User: An exposed strand edge, hydrophobic side chains and scattered charges all lie at this site, so a binder has to replace the water around polar groups while covering greasy ones. How does a minibinder manage that on this bacterial peptidase S24/S26A/S26B/S26C domain-containing protein?

Target: MPQKKIIPIIPHNEGPEIADETTACSSAEPYALMVLGDSMLPEFEEGEIIIIEPEGLAHNGSYVVAWHKDEYIFRQLVQHSDRWYLKPLNDLYPTDEVPGLEVVKGVITQKKKPGKRSSMKSY

Starting binder: HISPEDVVEVFRTLRRRLREMGLNVDGSLFNYALLEEIMSREEFMEEFERFQRERMERIARRYGLSEEQRRRLERIFEDLFRQMRRLAQ

Here is the predicted structure of the unmutated complex.
Amino acid sequence: MPQKKIIPIIPHNEGPEIADETTACSSAEPYALMVLGDSMLPEFEEGEIIIIEPEGLAHNGSYVVAWHKDEYIFRQLVQHSDRWYLKPLNDLYPTDEVPGLEVVKGVITQKKKPGKRSSMKSY
Amino acid sequence: HISPEDVVEVFRTLRRRLREMGLNVDGSLFNYALLEEIMSREEFMEEFERFQRERMERIARRYGLSEEQRRRLERIFEDLFRQMRRLAQ
């Protein structure tokens, strides 16, 4: 009997598969996504794999996946004067204020190039 | 089989075409690790196209595109779908 496959694409209308997982299960597994944009250049190049901890604790300077304006975006979380912002590393894209940390859906903990374990960088 | 470099190039092409229209649209995140376990390329393409059509509609609303710009956007996304179908062969 063929195995049902989980569709790998993250829906724009839902968070990473872990967005509603405020569950008792603290073992929500980290997951990997490929960067297909330039908003986090120069630190995150297209094609790099980022590892996301869905229950990671975000702080000022954390790299995060967040739900913003009806989509998931990849930004740096920045705090200034008790306000929170989603900041791209590429100035072509806007920095937006957010109401609070609830928009954060995961924290980037590592990155690597595909097939190159030695390229691993931790955050 | 689909290489990471092929997927990157498809999305770079999309982004370039959108910029030629004056649209600086943020990139995507893609669960590449699950692609290799997909048993049906048709199921993948159906979901991919559905999500990208929703994205196309959001772009059109967010930027208040004219009818001419919407038609151009639609052609750009149809090219994206053709490129992805070729890679999924």
């Amino acid at each position: 009997m063929p195995q049902k496959k989980i569709i790998p694409i993250i829906p724009h209308n839902e968070g990473p598969e872990i967005a509603d997982e405020t569950t008792a299960c603290s073992s929500a597994e980290p997951y990997a996504l490929m960067v297909l944009g330039d908003s986090m250049l120069p630190e995150f190049e297209e094609g790099e794999i980022i590892i996301i901890e869905p229950e990671g604790l975000a702080h000022n300077g954390s790299y995060v996946v967040a739900w913003h304006k009806d989509e998931y975006i990849f930004r740096q979380l920045v705090q200034h004067s008790d306000r929170w912002y989603l900041k791209p590393l590429n100035d072509l894209y806007p920095t937006d204020e957010v109401p609070g940390l609830e928009v954060v859906k995961g924290v980037i903990t590592q990155k690597k190039k595909p097939g190159k374990r030695s390229s691993m960088k931790s955050y | 089989h689909i290489s990471p470099e092929d997927v990157v190039e498809v999305f770079r092409t999309l982004r370039r075409r959108l910029r030629e229209m004056g649209l600086n649209v943020d990139g995507s995140l893609f669960n590449y690790a699950l692609l290799e376990e997909i048993m049906s390329r048709e199921e993948f393409m159906e979901e991919f196209e559905r999500f990208q059509r929703e994205r196309m509609e959001r772009i059109a609303r967010r930027y208040g595109l004219s009818e001419e710009q919407r038609r151009r956007l639609e052609r750009i996304f149809e090219d994206l779908f053709r490129q992805m179908r070729r890679l999924a062969q």

Model: We can compare each variant with the reference, the best design so far. All structures and effects here come from computational modelling, not measurement.

User: Take Ser28Asn+Phe44Gly in the binder. Loop residue Ser28 pairs its backbone with target Leu36, and helical Phe44 touches target Ile9.

Model: Predicted binding is improved, and this becomes the reference. The pose shifts. Asn28 keeps the pairing, hydrogen-bonds to target Ser39 and the Phe74 backbone, and rests against Phe74, while Gly44 loses Ile9. The longer amide plausibly reaches partners serine cannot, though neither mutation is tested alone.

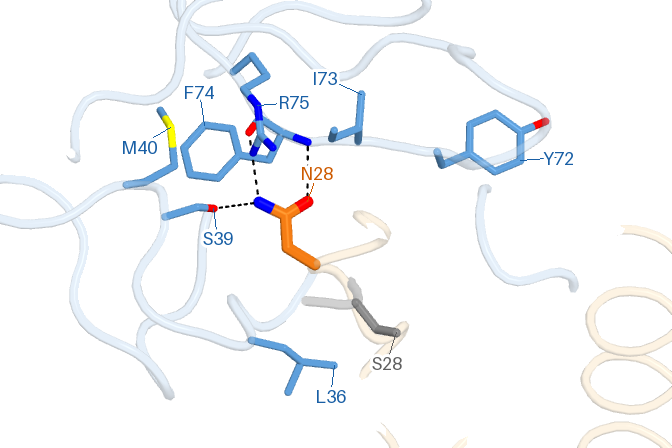
Ser28Asn near target Leu36, Ser39 and Phe74, with the old side chain gray, the new one orange and target residues blue. Only one of the repeated predictions is pictured each time, with dashes for its possible hydrogen bonds; the discussion ignores those that don't recur across predictions.

User: What about Phe30Ile+Arg41Ser? Phe30, in the binder's strand, pairs with the backbone of target Met34 and covers Leu36. Arg41 has no lasting contact.

Model: Computed binding goes down. Ile30 keeps the same partners and Ser41 finds none, but binder Asn28 loses its bond to target Ser39. Isoleucine may cover this surface less well than a ring.

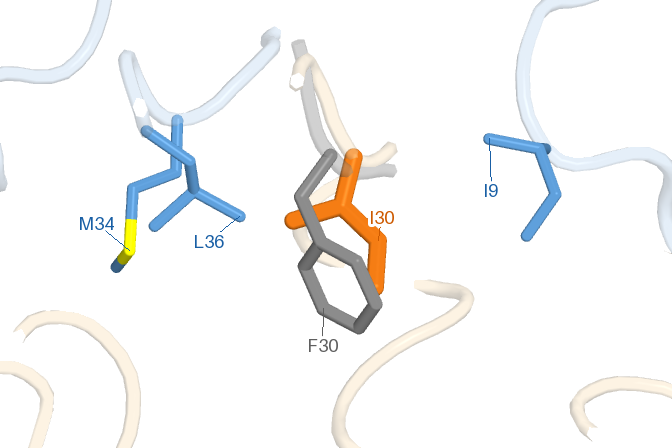
Phe30Ile with target Ile9, Met34 and Leu36.

User: And Phe30Ile+Asn31Pro? Binder Asn31 hydrogen-bonds to the backbone of target Pro8 and Ile9, and touches Ile9 and Leu33.

Model: This pair is expected to reduce affinity. Ile30 touches target Met34 and Leu36, while Pro31 keeps the nonpolar contacts without the hydrogen bonds. Ile30 is common to both setbacks, which casts suspicion on it but does not isolate it.

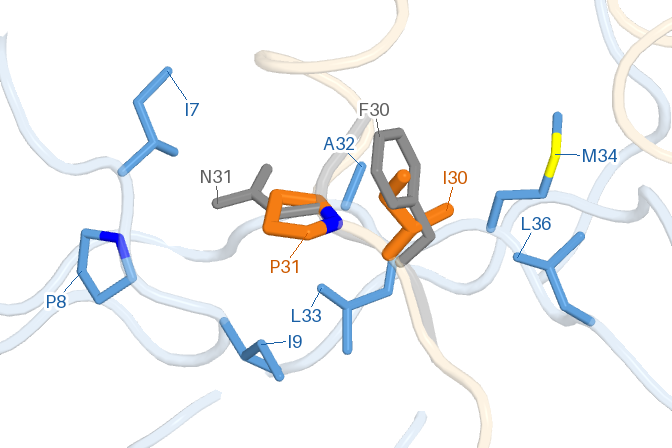
Asn31Pro+Phe30Ile with target Pro8, Ile9, Leu33, Met34 and Leu36.

User: How does Leu29Ile+Phe30Met+Glu47Ser fare? Binder Leu29 nestles among target Leu33, Val65, Tyr72, Ile73 and Phe74, and Glu47 touches target Ile6.

Model: Predicted binding is reduced. Ile29 and Met30 keep their predecessors' partners, and Ser47 lets go of Ile6. That loss, or a subtly poorer fit along the strand, could be responsible.

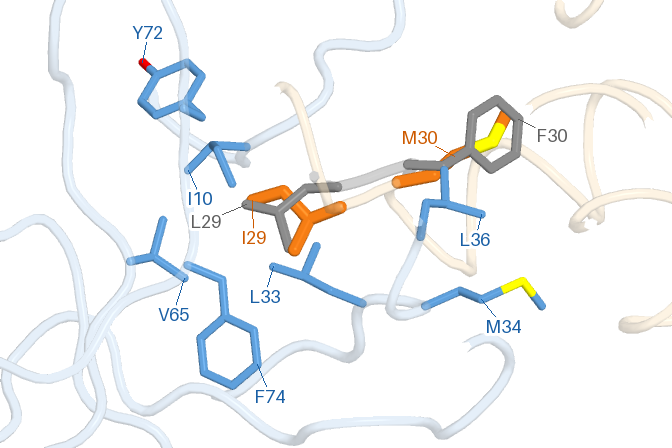
Leu29Ile+Phe30Met with target Leu33, Met34, Leu36, Val65, Tyr72 and Phe74.

User: Neither binder Leu34 nor Arg41 consistently touches the target. What does Leu34Ile+Arg41Leu do?

Model: It lowers computed binding. Ile34 reaches target Ile7 and Leu41 stays clear, but the pose moves and binder Asn28 loses its bond to target Ser39. The effect may be indirect.

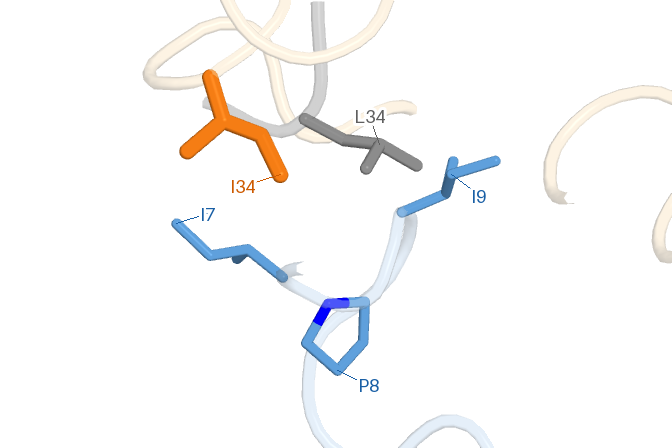
Leu34Ile with target Ile7, Pro8 and Ile9.

User: Consider Asn28Ser+Tyr32Asn+Ala33Gly. Besides Asn28's hydrogen bonds, this involves binder Tyr32, lying against target Met34, and Ala33, which is off the interface.

Model: Affinity is predicted to fall. In a shifted pose, Asn32 gains a backbone bond with target Ala32, but Ser28 lacks the bonds to target Ser39 and Phe74. That fits a useful role for the amide at 28, although Gly33 might also loosen its helix.

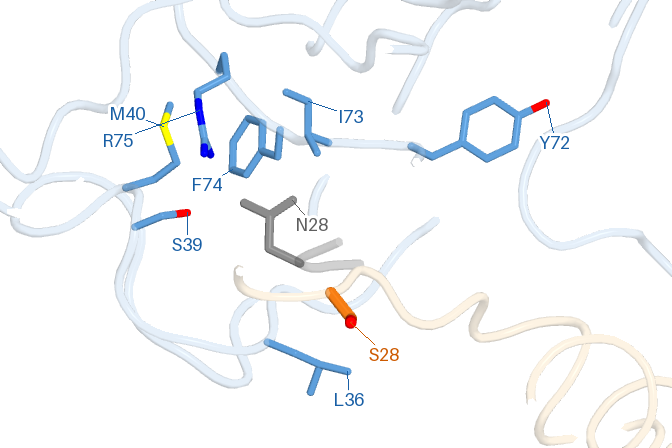
Asn28Ser with target Leu36, Ser39 and Phe74.

User: What of Arg50Lys+Arg58Pro, in the binder's third helix? Arg50 sits near the like charge of target Lys4. Arg58 lies against target Trp67 and Asp70 and bonds to the latter's backbone.

Model: Predicted binding is essentially unchanged, so the reference stays. The pose adjusts and neither new residue engages the target, suggesting that Arg58's contacts are dispensable.

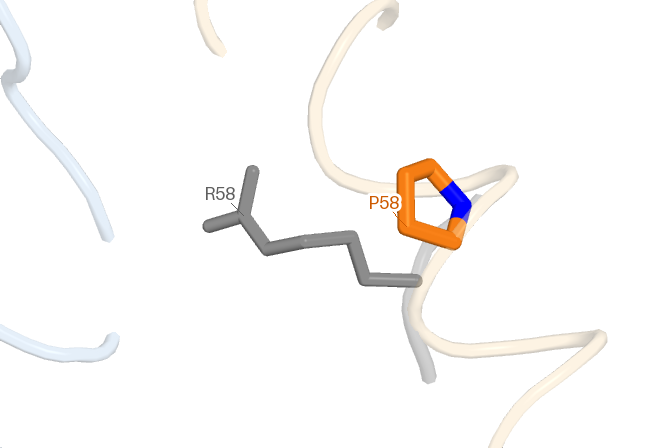
Arg58Pro, with the old binder laid onto the new pose and no target residue close enough to draw.

User: In the binder's first helix, Arg12 and Arg15 both form salt bridges with target Glu46. What happens with Arg12Tyr+Arg15Trp?

Model: Computed binding drops sharply. The complex cannot be placed reliably, so new contacts are unknown. Neutral, bulky rings cannot replace the charge pairing with Glu46, which is the likely cause, though the arginines' separate roles are unresolved.

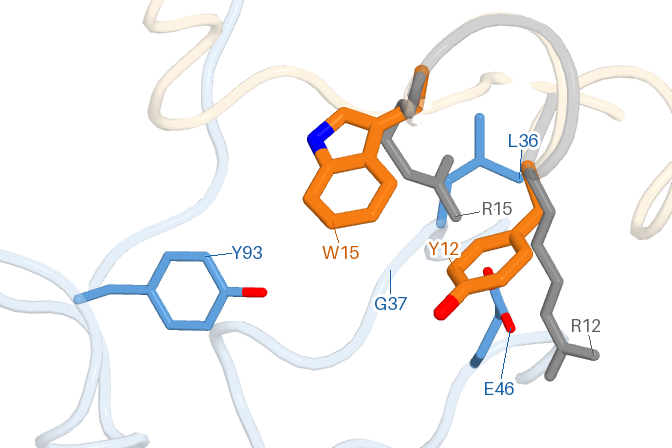
Arg12Tyr+Arg15Trp laid onto the earlier design's pose, near target Leu36, Glu46 and Tyr93.

User: And Glu47Ala+Arg50Pro, at the binder residues beside target Ile6 and Lys4?

Model: The variant is expected to reduce affinity. Neither replacement touches the target, and binder Asn28 loses its bonds to target Ser39 and Phe74. A proline within the helix may distort it, outweighing any relief from charge repulsion.

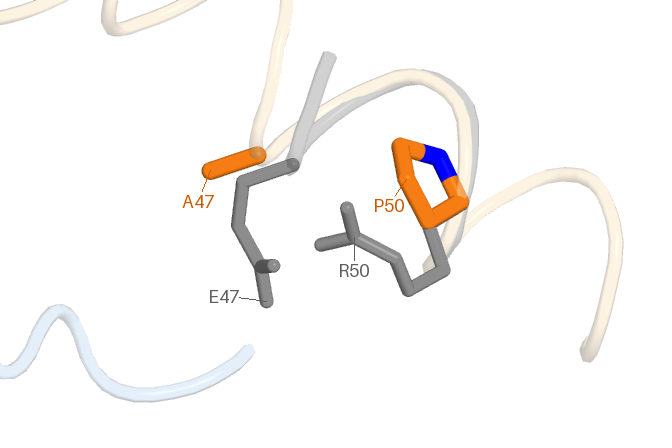
Glu47Ala+Arg50Pro, with the old binder laid onto the new pose and no target residue close enough to draw.

User: Take Leu29Met+Ile59His. Binder Leu29 occupies its hydrophobic pocket, while Ile59 only grazes target Glu71.

Model: Predicted binding declines. Met29 additionally reaches target Ile50 and His59 brushes Asp70, but the pose shifts and binder Arg15 loses its salt bridge with target Glu46. The longer side chain may seat the binder differently.

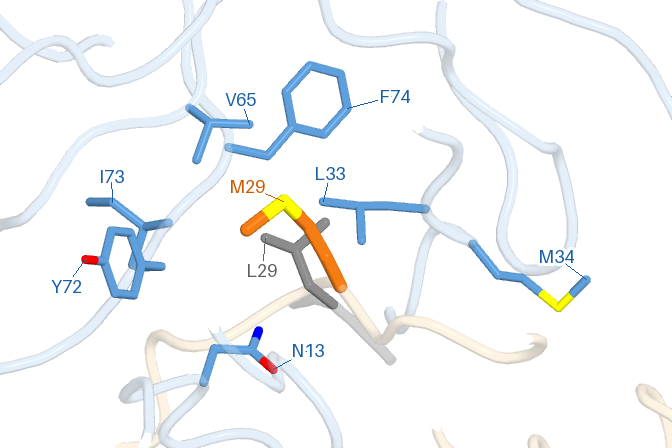
Leu29Met with target Leu33, Val65, Tyr72, Ile73 and Phe74.

User: What about Phe30Met+Glu37Phe+Arg55Asn? Binder Phe30 covers target Leu36, Glu37 has no regular partner, and Arg55 forms a salt bridge with target Glu71.

Model: A large loss of affinity is predicted. Met30 keeps the same partners, Phe37 finds none, and Asn55 trades the salt bridge for a contact with target Pro11. The binder shifts, and Asn28 leaves target Phe74. Losing the charge pair may compound a poorer strand fit.

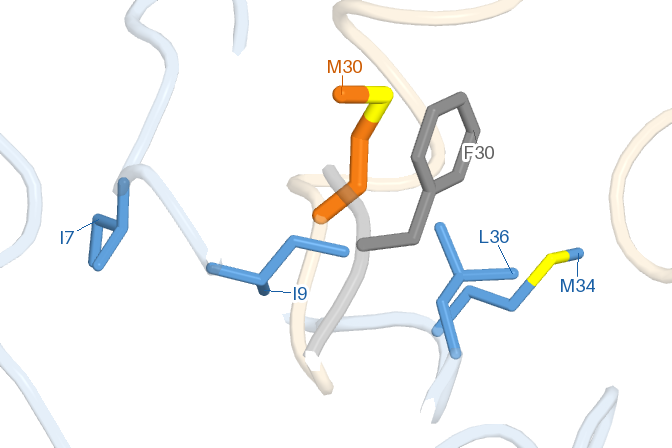
Phe30Met with target Met34 and Leu36.

User: How about Glu43Lys+Phe51Val? Binder Glu43 is clear of the target, and Phe51 leans on target Ile9.

Model: Computed binding holds about level, and the reference is kept. Neither new residue makes contact, so the ring at 51 appears not to be essential.

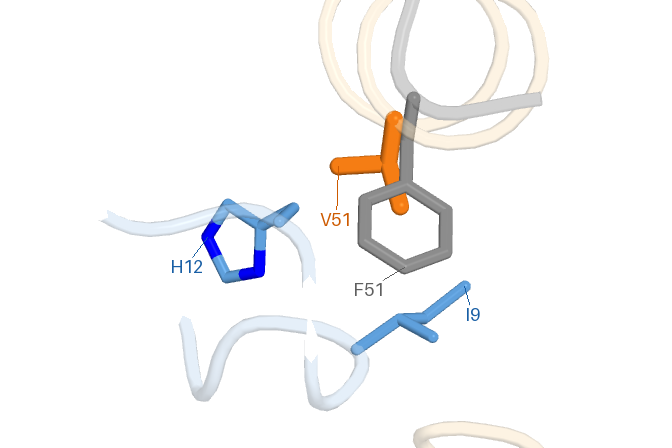
Phe51Val with target Ile9 and His12.

User: Asn28Met+Leu29Phe+Phe30Trp changes the binder residues facing target Ser39, the Phe74 pocket and Leu36. What follows?

Model: Predicted binding is greatly reduced. The segment rearranges: Trp30 takes over part of the pocket, Met28 and Phe29 merely skim the target, and the backbone bonds with target Leu36 and Met34 disappear. The added bulk probably forces the strand out of register.

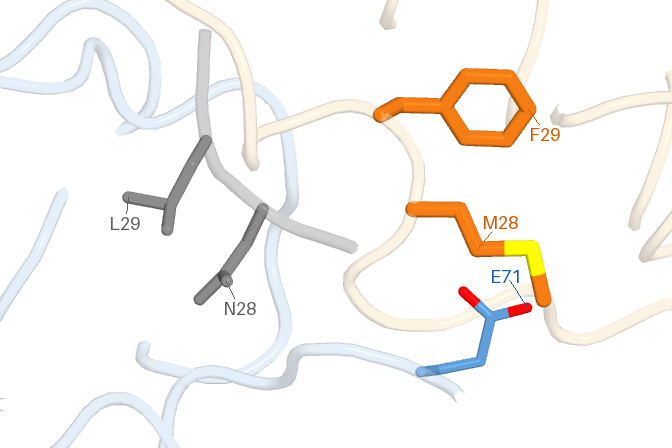
Asn28Met+Leu29Phe, with the old binder laid onto the new pose, near target Glu71.

User: And Asn28Asp+Phe51Leu, at the binder residues touching target Ser39 and Phe74, and Ile9, respectively?

Model: Computed binding goes down. Leu51 moves to target Pro8. Asp28 keeps the backbone pairing with target Leu36 but loses Ser39 and Phe74. Aspartate resembles asparagine in shape but lacks its side-chain hydrogen-bond donor, which may be what this spot needs.

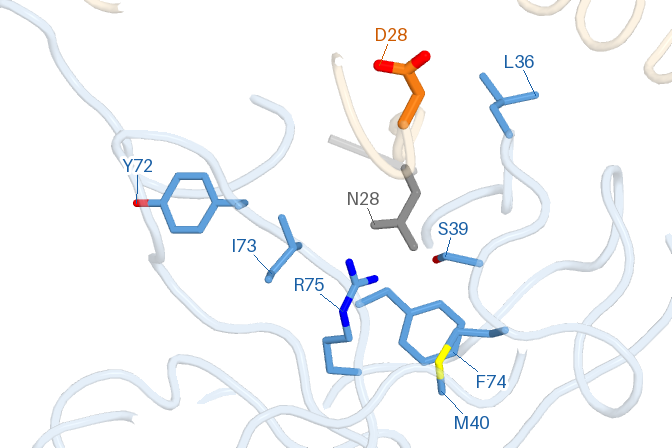
Asn28Asp with target Leu36, Ser39 and Phe74.

User: What does Arg41Gln+Arg58Glu do? Of these binder residues, only Arg58 meets the target, at Trp67 and Asp70.

Model: There is little change in predicted binding, and the reference stands. The pose shifts, with both new residues away from the target. Even charge reversal at 58 seems tolerated, as expected of a peripheral position.

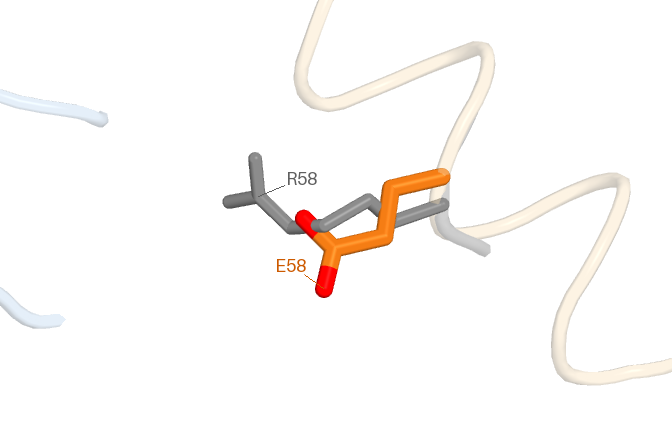
Arg58Glu, with the old binder laid onto the new pose and no target residue close enough to draw.

User: Consider Leu29Phe+Glu47Asp, at the binder's pocket residue and its contact with target Ile6.

Model: This is expected to reduce affinity. Phe29 stays in the pocket but loses target Phe74 as the pose moves, and the shorter Asp47 misses Ile6. The pocket may suit leucine's shape best, though every substitution there comes with other mutations.

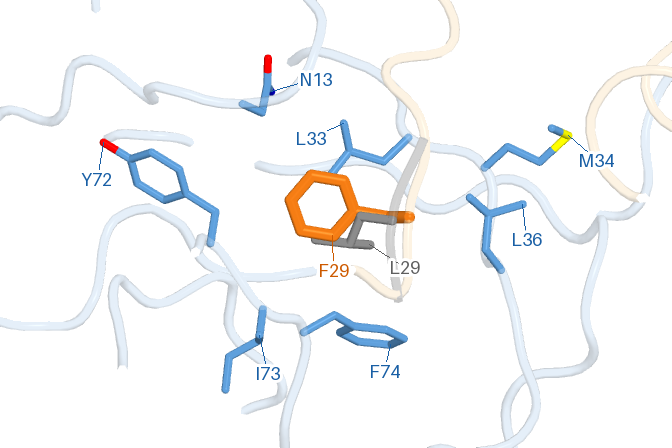
Leu29Phe with target Leu33, Tyr72, Ile73 and Phe74.

User: What about Tyr32Val+Glu37Ala, in the binder's second helix? Tyr32 rests on target Met34, and Glu37 has no stable contact.

Model: Computed binding goes up, making this the reference. Ala37 stays off the target, while Val32 forms a backbone bond with target Ala32 and nestles against Ala32, Leu33 and Ile49. Asn32 makes that bond too, in a variant with reduced predicted binding, so valine's compact hydrophobic fit may be the difference. The companion mutations leave this uncertain.

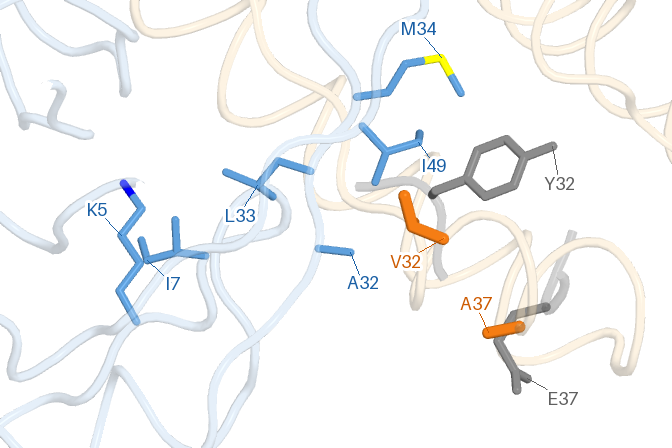
Tyr32Val+Glu37Ala with target Ala32, Leu33, Met34 and Ile49.

User: And Asn31Pro+Glu42Pro+Phe51Met? Binder Asn31 now touches target Pro8 and Leu33 and bonds to the Ile9 backbone. Phe51 touches target Pro8, and Glu42 has no partner.

Model: The combination is expected to enhance affinity, and it becomes the reference. Pro31 lies against target Ile9 and Leu33, Met51 spans Pro8 and Ile9, and binder Phe30 gains side-chain contact with target Met34. Pro42 makes no contact but may steady the start of its helix. Pro31 also appears in the earlier setback with Ile30, so any benefit from it may depend on its neighbours.

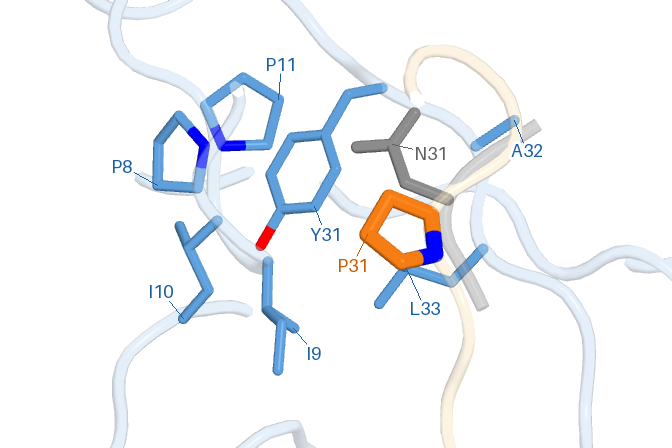
Asn31Pro with target Pro8, Ile9 and Leu33.

User: How does Pro31Phe+Ala37Phe compare? Binder Pro31 sits against target Ile9 and Leu33, and Ala37 just brushes target Ile7.

Model: Predicted binding is reduced. Phe31 keeps those partners and adds target Tyr31, Phe37 finds none, and binder Val8 and Phe30 lose side-chain contact with target Met34. Extra bulk may disturb the neighbouring fit.

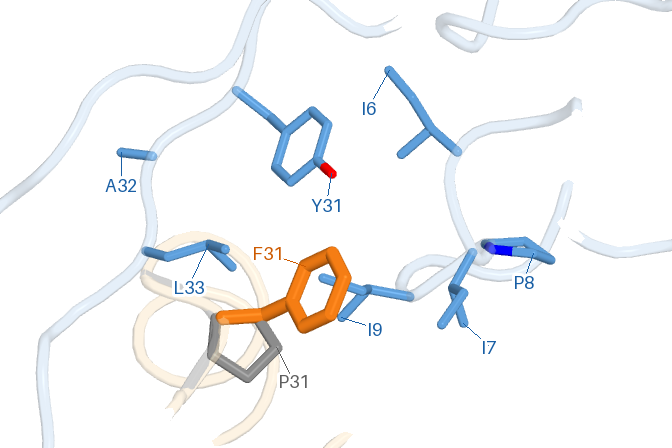
Pro31Phe with target Ile9, Tyr31 and Leu33.

User: Which design is best overall?

Model: The one carrying Ser28Asn+Asn31Pro+Tyr32Val+Glu37Ala+Glu42Pro+Phe44Gly+Phe51Met. Its predicted binding is far better than the starting binder's, and its interface is modelled with confidence.

Final binder: HISPEDVVEVFRTLRRRLREMGLNVDGNLFPVALLEAIMSRPEGMEEFERMQRERMERIARRYGLSEEQRRRLERIFEDLFRQMRRLAQ

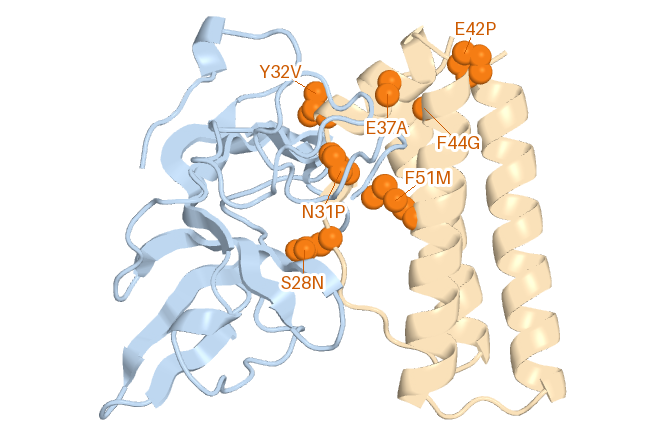
The whole final complex, with the target pale blue, the binder pale orange and side chains that differ from the start as orange spheres.

User: So what does this target want from a binder?

Model: The predictions favor a segment at binder positions 28 to 32 that pairs its backbone with target Leu36, Met34 and Ala32. Along it, they favor a neutral amide at 28 for target Ser39 and Phe74, leucine at 29 in the hydrophobic pocket, and phenylalanine at 30 over target Met34 and Leu36. Compact nonpolar residues follow, with proline at 31 and valine at 32.

On the flanks, they favor positive charge at binder 12 and 15 for target Glu46, and probably at 55 for Glu71. Binder Glu47, against target Ile6, seems worth keeping, while 43 and 58 look tolerant and 51 need not be aromatic.

Since mutations come in groups, these assignments are inferences. The changes to avoid, by these predictions, are crowding the strand with bulky residues, removing the hydrogen-bond donor at 28, and swapping the arginines facing target Glu46 for aromatic rings.